This site on a DUF493 domain-containing protein from Gammaproteobacteria posed a problem of mixed chemistry. An N-terminal loop, a helix and several strands placed greasy and aromatic side chains beside acidic ones, so a binder had to cover hydrocarbon while accommodating charge. All structures and binding effects described here came from computation, not laboratory measurement.

Target sequence: MHLNEELWEFPCEFPLKVMGPSEAPLQTIFGAIINKYLPEFDPSTLGIKKSRTGKHQSVTATLWVTDKKQVLGLYEDLAAHQENSSDISLVL

Starting nanobody sequence: DVQLQESGGGLVQAGGSLRLSCAASGSIDSFIMMGWWRQAPGKEREFVARILFTGRTKLADSVKGRFTISIDSAENTLALQMNRLKPEDTAVYYCFARNFAEYWGQGTQVTVSS

This is the structural model for those sequences.
Amino acid sequence: MHLNEELWEFPCEFPLKVMGPSEAPLQTIFGAIINKYLPEFDPSTLGIKKSRTGKHQSVTATLWVTDKKQVLGLYEDLAAHQENSSDISLVL
Amino acid sequence: DVQLQESGGGLVQAGGSLRLSCAASGSIDSFIMMGWWRQAPGKEREFVARILFTGRTKLADSVKGRFTISIDSAENTLALQMNRLKPEDTAVYYCFARNFAEYWGQGTQVTVSS
């Protein structure tokens, strides 16, 4: 797979958001996937917000990425988790 | 500067089909993700479908089995094939693309009459 880097300037700040049910261990899941590619990332810095009804949550990371392989790996692993469980309803 | 342009919207009877297209001013292989969102009058914008650069797709439950999202590399376009349309699908459909930034089209109206 080829991702054209023409529009990318590495290193860069990369916001990444995942959404899922409030009862899902989304911070843990997201933090673990991030740490696979960014080992020094501190998962306690993840921003968690609940939906108006409290039934859903969003977890936002603002990442410092240095290579397109980090971005590709993050999206692939998040998408794979989403396909194999109900923990993640949407990746943005 | 990236610009997205939707086309293919219109009026169709329930049970019918439409194909939406989204053209990008830059090469679409520079996006990690592209997709479609929609907004009906008086409602919040809602997710419809997305496709990752790897070809992985996700569709909203409300359109699963009826809509198909795809990329046409030769045409440099994102497409949404919408089959078995229902009046509930009436909305403005927005193209969305992501690299480190988010880009949105201006929207195309889809109206499904009963």
């Amino acid at each position: 797979m080829h991702l054209n880097e023409e529009l990318w300037e590495f290193p860069c700040e990369f916001p990444l958001k995942v959404m899922g049910p409030s009862e899902a261990p989304l911070q843990t899941i997201f933090g673990a996937i991030i740490n696979k590619y960014l080992p020094e990332f501190d998962p306690s810095t993840l921003g968690i917000k609940k939906s108006r009804t409290g039934k859903h949550q969003s977890v936002t990371a603002t990442l410092w990425v240095t290579d397109k392989k980090q971005v590709l790996g993050l999206y692939e692993d998040l998408a794979a988790h989403q396909e194999n469980s109900s923990d993640i309803s949407l990746v943005l | 500067d990236v610009q997205l342009q939707e086309s293919g919207g219109g009026l169709v009877q329930a049970g019918g089909s439409l194909r939406l297209s989204c053209a990008a001013s830059g090469s679409i292989d520079s996006f990690i993700m592209m997709g479609w969102w929609r907004q009906a009058p008086g409602k919040e914008r809602e997710f419809v479908a997305r496709i990752l650069f790897t070809g992985r797709t996700k569709l909203a439950d409300s359109v699963k089995g009826r809509f198909t999202i795809s990329i046409d590399s030769a045409e440099n376009t994102l497409a949404l094939q919408m089959n078995r349309l229902k009046p509930e699908d009436t909305a403005v459909y927005y193209c969305f693309a992501r690299n480190f930034a988010e880009y949105w089209g201006q929207g195309t109206q889809v109206t499904v009459s009963s």

Numbering is sequential along each chain rather than following an antibody scheme, and residues belong to the binder unless marked as the target's. Each design was compared with the reference, the best design up to that point, beginning with the starting nanobody.

The design with T54D and K58Y, both in CDR2, was predicted to associate more readily than the reference. T54 had hydrogen-bonded to target E76, whereas D54 rested on target M1 and put a like charge near that glutamate. Y58 kept the lysine's contact with target Q82, and M33 gained one with target Y75. The aromatic ring may have outweighed an awkward charge, but the pair could not separate the effects. This became the reference.

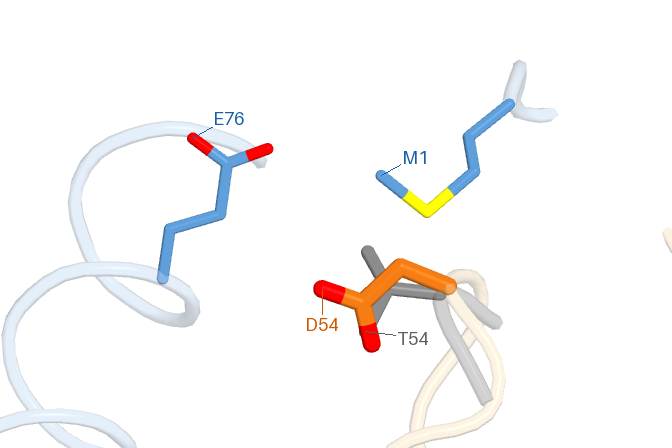
T54D beside target M1 and E76, with the old side chain gray, the new one orange and target residues blue. Throughout, dashed lines are the polar contacts of just the one model drawn; the description keeps to bonds found in a majority of the models.

D29F, in CDR1, was predicted to impair binding. The backbone hydrogen bond to target N4 survived, but the aspartate's other contacts with that residue went. The ring settled on target M1, which D54 no longer touched, so its bulk may have displaced a contact instead of adding one.

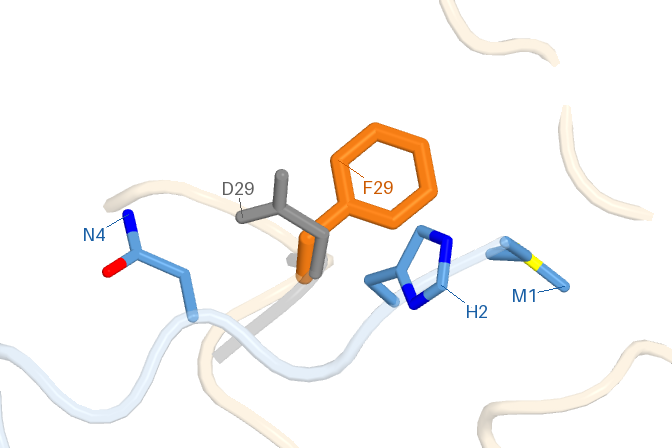
D29F with target M1, H2 and N4.

For R98I, in CDR3, predicted affinity was far lower than the reference's. The arginine had lain against target F14 and hydrogen-bonded to the backbone of target P15 and L92. Isoleucine kept only a nonpolar contact with the last of these. New contacts elsewhere apparently could not replace a long side chain donating hydrogen bonds to the strands.

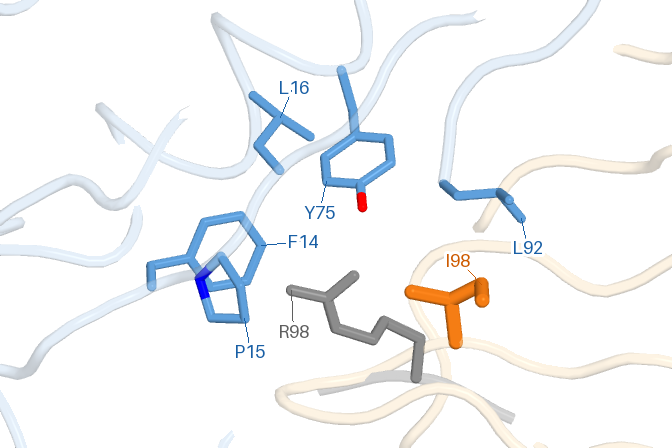
R98I with target F14, P15, L16, Y75 and L92.

When F53Y and R56S were introduced in CDR2, the computed verdict was a large impairment. Y53 stayed on target L72, reached target L3 and hydrogen-bonded to target E76. R56 had only grazed the helix, and S56 made no lasting contact, while R98 lost target F14. Removing a positive charge near target E76 and E83 may have hurt, though neither edit was isolated.

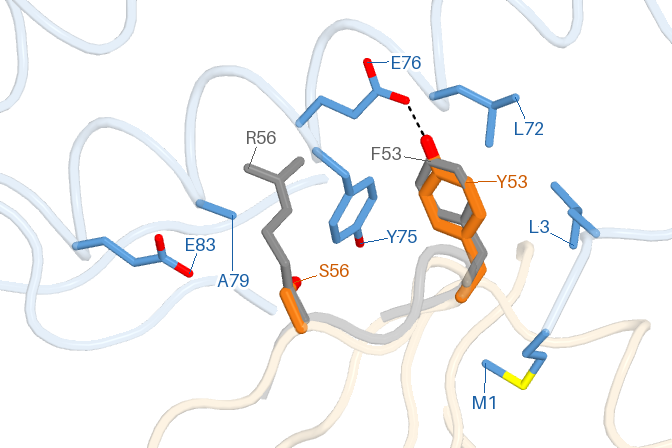
F53Y and R56S with target M1, L3, L72, Y75, E76, A79 and E83.

In the model, S27T in CDR1 with L52E in CDR2 left the binder far worse at binding, without a reliable pose. S27 had brushed target N4 and E6, and L52 target Y75 and A79. A carboxylate facing this nonpolar patch of an acidic helix was a plausible but unproven cause.

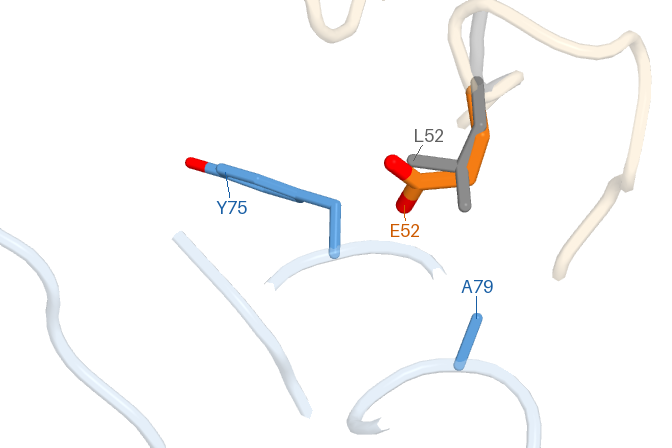
L52E laid onto the earlier design's pose, with target Y75 and A79.

Versus the reference, F100K in CDR3 was predicted to bind far worse. The phenylalanine had rested against target W8, and with lysine the model could not place the binder with confidence. A charged group probably suited that aromatic neighbourhood poorly.

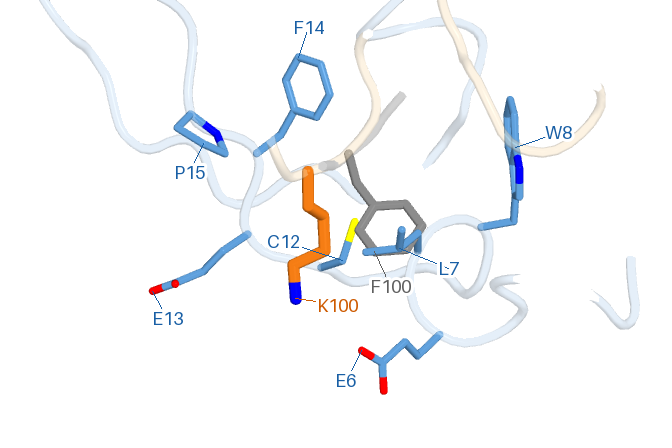
F100K with target E6, L7, W8, C12, E13, F14 and P15.

The design with S30Y in CDR1 and R56H was expected to associate far less readily, and its pose was uncertain. S30 had fitted against target N4 and L7, with a backbone hydrogen bond to target W8. Tyrosine may have crowded that spot, but histidine also gave up most of the positive charge near the helix.

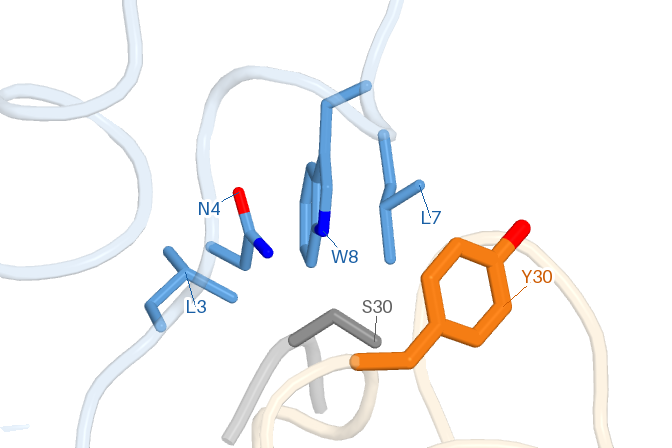
S30Y with target L3, N4, L7 and W8.

F31W, in CDR1, impaired predicted binding. F31 had only skimmed target L3, and the tryptophan found no stable partner. D29 lost its side-chain contacts with target N4, and S30 lost target L7. Despite gains at I32 and F100, the larger ring seemed to unsettle its neighbours.

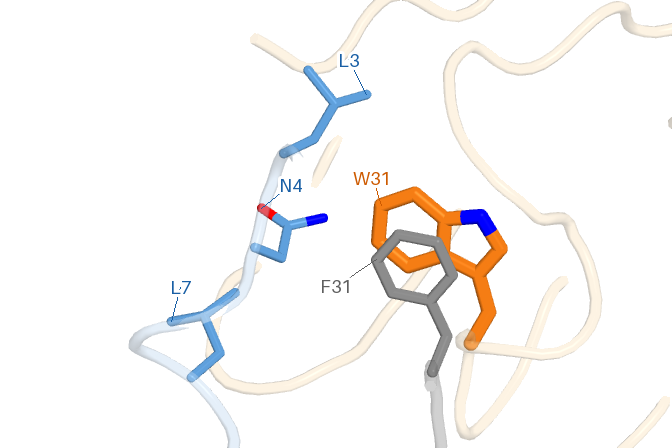
F31W with target L3, N4 and L7.

With R98L, modelled affinity was far lower, and no trustworthy pose emerged. Like isoleucine, leucine lacked the arginine's reach and its means of hydrogen bonding to the backbone of target P15 and L92, which suggested that hydrophobic contact alone was insufficient.

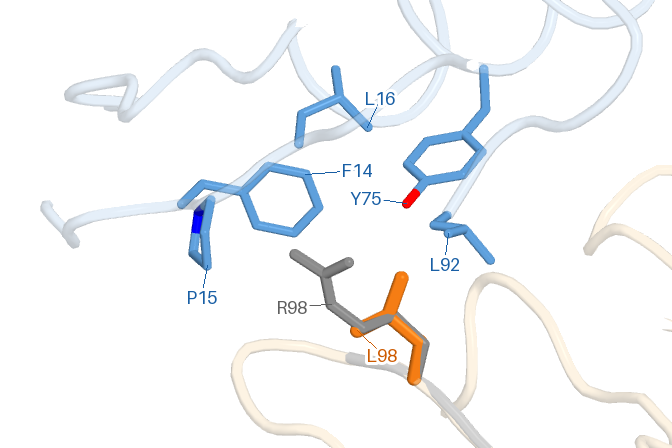
R98L laid onto the earlier design's pose, with target F14, P15, L16, Y75 and L92.

When F100L was introduced, the predicted verdict was impairment. Leucine kept target W8 and added target C12 and F14, but M33 lost target Y75 and D54 lost target M1. The extra local contact may have come at the cost of fit elsewhere.

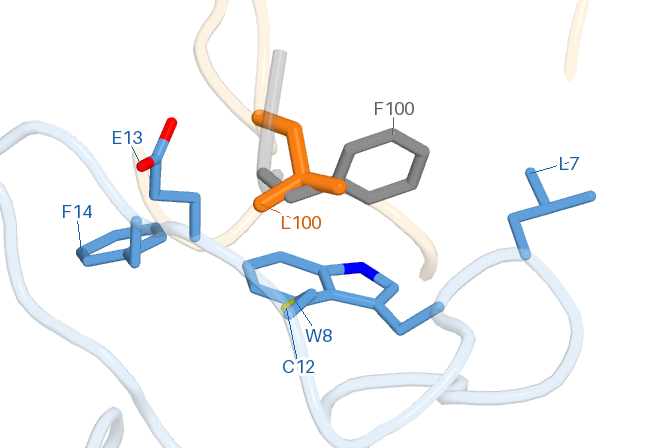
F100L with target L7, W8, C12, E13 and F14.

In the model, R98Y left the binder far worse at binding, with no dependable placement. Tyrosine offered a ring and a hydroxyl, but presumably could not reproduce the way a flexible, charged arginine ran past target F14 to the backbone of target P15 and L92.

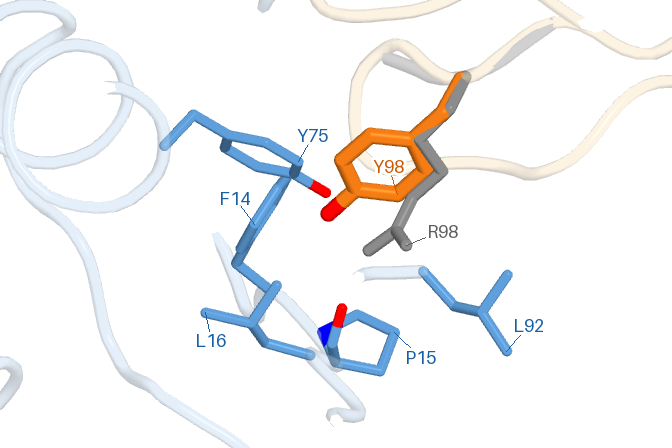
R98Y laid onto the earlier design's pose, with target F14, P15, L16, Y75 and L92.

Versus the reference, F53I with F100A was predicted to bind better. Position 53 moved from target L72 and E76 to target M1 and L3, while A100 only brushed target W8 and its surroundings. V2 gained target L7, R98 pressed against target L92, and N99 hydrogen-bonded to the backbone of target L7. D54 also no longer sat close to target E76. Smaller side chains may have let the loops seat better, although neither edit could claim the gain alone. Both were carried forward in the new reference.

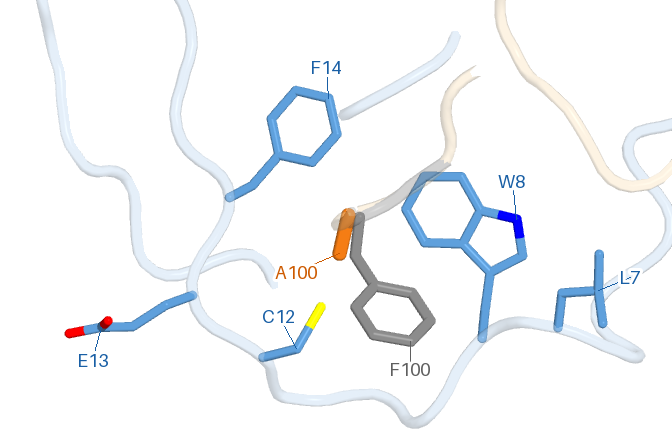
F100A with target L7, W8, C12, E13 and F14.

The design with S30L and R56I was predicted to associate far less readily, and could not be posed reliably. In this reference R56 formed a salt bridge with target E83 and a hydrogen bond to the backbone of target E76, neither available to an isoleucine side chain. Leucine also added bulk where S30 met target N4, L7 and W8. Either edit could have been responsible.

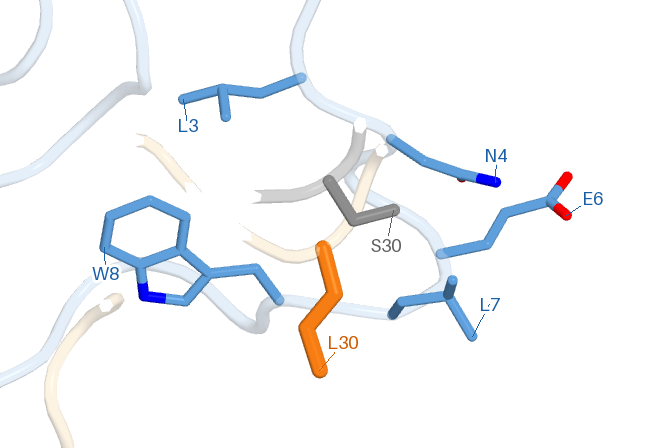
S30L with target L3, N4, E6, L7 and W8.

D29F, repeated on this reference, severely impaired computed binding. Again the ring lay on target M1, D54 lost that contact, and only the backbone bond to target N4 remained. R98 also lost a hydrogen bond to target Y75, hinting that the disturbance spread beyond CDR1.

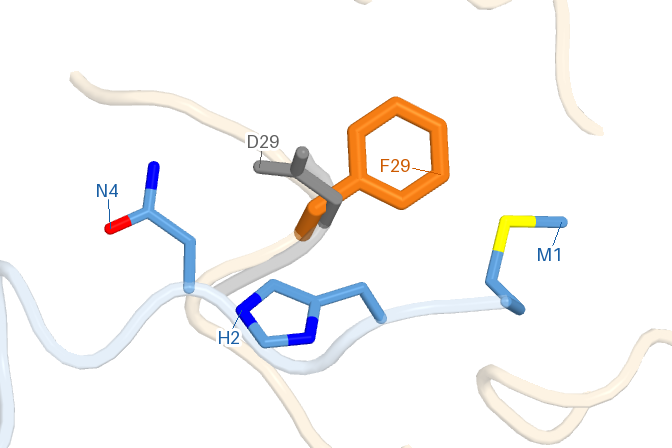
D29F with target M1, H2 and N4.

For D29T, predicted affinity was about the same, and the reference was retained. Threonine preserved the backbone bond to target N4 while shedding the aspartate's other contacts. Those therefore looked dispensable, making bulk the likelier problem with phenylalanine.

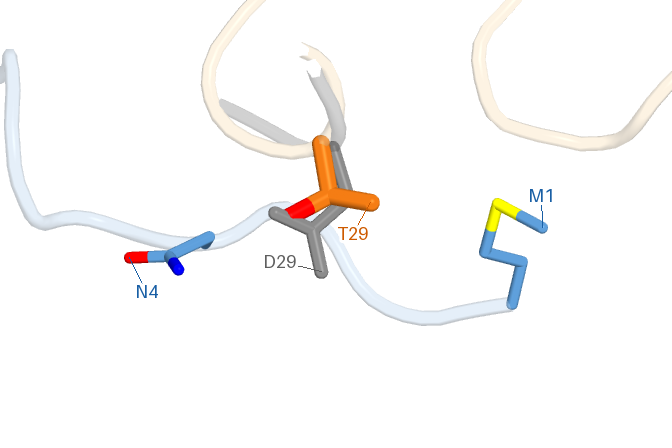
D29T with target M1 and N4.

When L52H and Y58I were introduced, the computed verdict was a large impairment. L52 had sat against target Y75, which histidine scarcely reached, and I58 lost the tyrosine's contact with target Q82. R98 also lost its bond to target Y75 and its packing against target L92. A weaker hold on the helix was the likely cause, though the blame could not be divided.

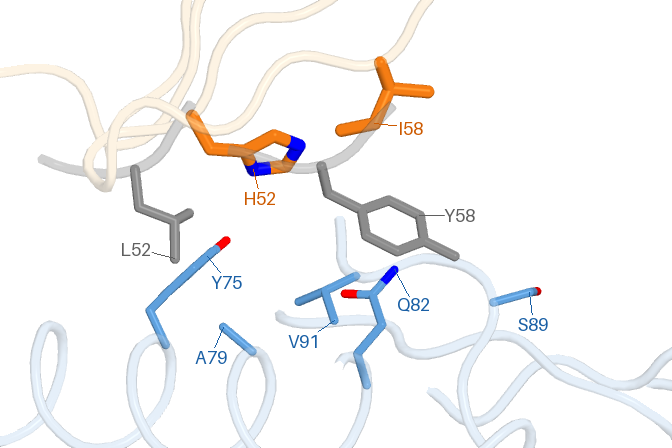
L52H and Y58I with target Y75, A79, Q82, S89 and V91.

In the model, R50V with I53Q, both in CDR2, left the binder worse at binding. Valine gave up the arginine's hydrogen bond to target Q82 and merely grazed target L90 and L92. Q53 kept target L3 and bonded to the backbone of target H2, but I32, R56 and R98 each lost a helix contact. The new loop bond apparently did not repay those losses.

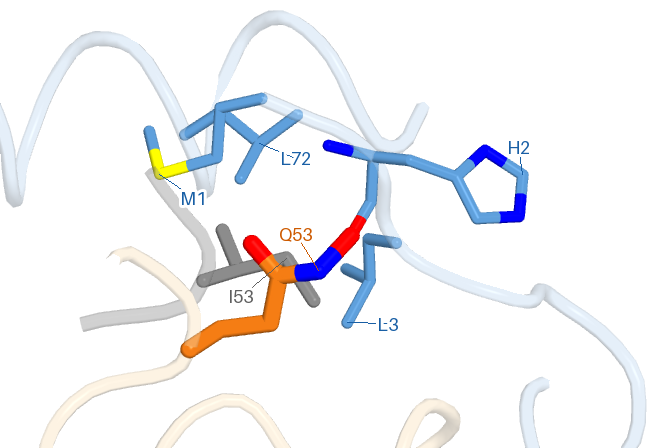
I53Q with target M1, H2, L3 and L72.

Versus the reference, D54T was predicted to bind better. The restored threonine kept target M1 and regained its packing and hydrogen bond with target E76. R56 exchanged its backbone bond to that glutamate for a salt bridge and reached target A80. A neutral donor seemed to suit the acidic helix better than a carboxylate, indirectly suggesting that K58Y had driven the earlier gain. This became the reference.

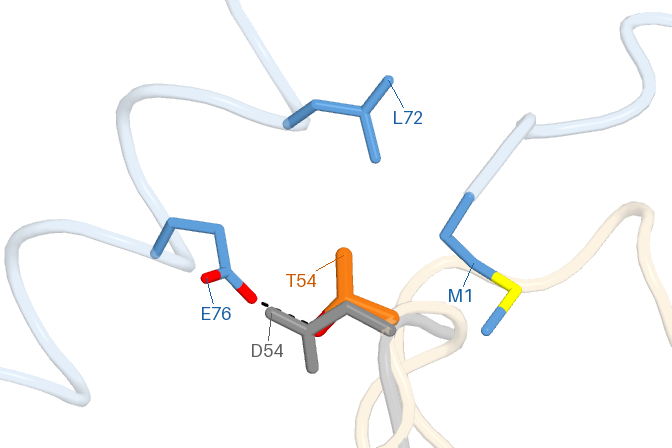
D54T with target M1, L72 and E76.

The design with F31V and L52M was expected to associate far less readily. V31 lost the ring's contact with target L7, while M52 stayed on target Y75. D29 lost its side-chain bond to target N4, M33 lost target L92, and R50 switched from target Q82 to the backbone of target V91. The interface appeared to shift, but the contacts did not establish which edit was responsible.

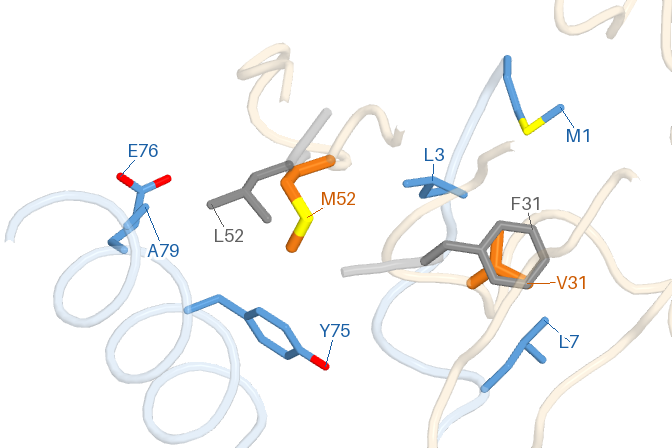
L52M and F31V with target M1, L3, L7, Y75, E76 and A79.

The best design overall was the reference produced by D54T. It differed from the start by F53I, K58Y and F100A, had a confidently modelled interface, and was predicted to bind far better than the starting nanobody.

Final sequence: DVQLQESGGGLVQAGGSLRLSCAASGSIDSFIMMGWWRQAPGKEREFVARILITGRTYLADSVKGRFTISIDSAENTLALQMNRLKPEDTAVYYCFARNAAEYWGQGTQVTVSS

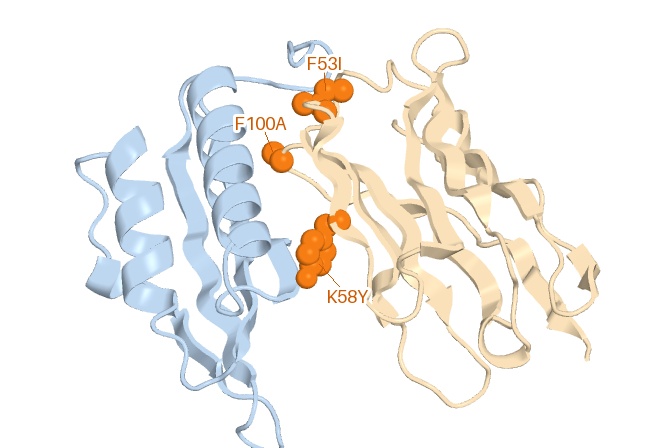
The final complex, with the target pale blue, the binder pale orange and side chains that differ from the start as orange spheres.

The predictions favored arginine at 98 most clearly, lying against target F14 and hydrogen bonding to target Y75 and the backbone of target P15 and L92. Isoleucine, leucine and tyrosine were all poor substitutes. On the helix, they favored the neutral donor T54 over an acid beside target E76. They also favored R56 bridging target E76 and E83, R50 and Y58 at target Q82, and L52 on target Y75, although these were only edited in pairs.

Along the target's N-terminal loop, the predictions favored aspartate or threonine at 29, a small S30 and phenylalanine at 31, with no added bulk. I53 and A100 were favored as a pair, while lysine and leucine at 100 were choices to avoid. I32, M33, W37 and F47 were never edited, but covered the remaining hydrophobic surface, including target V71, L72, Y75, L90 and L92.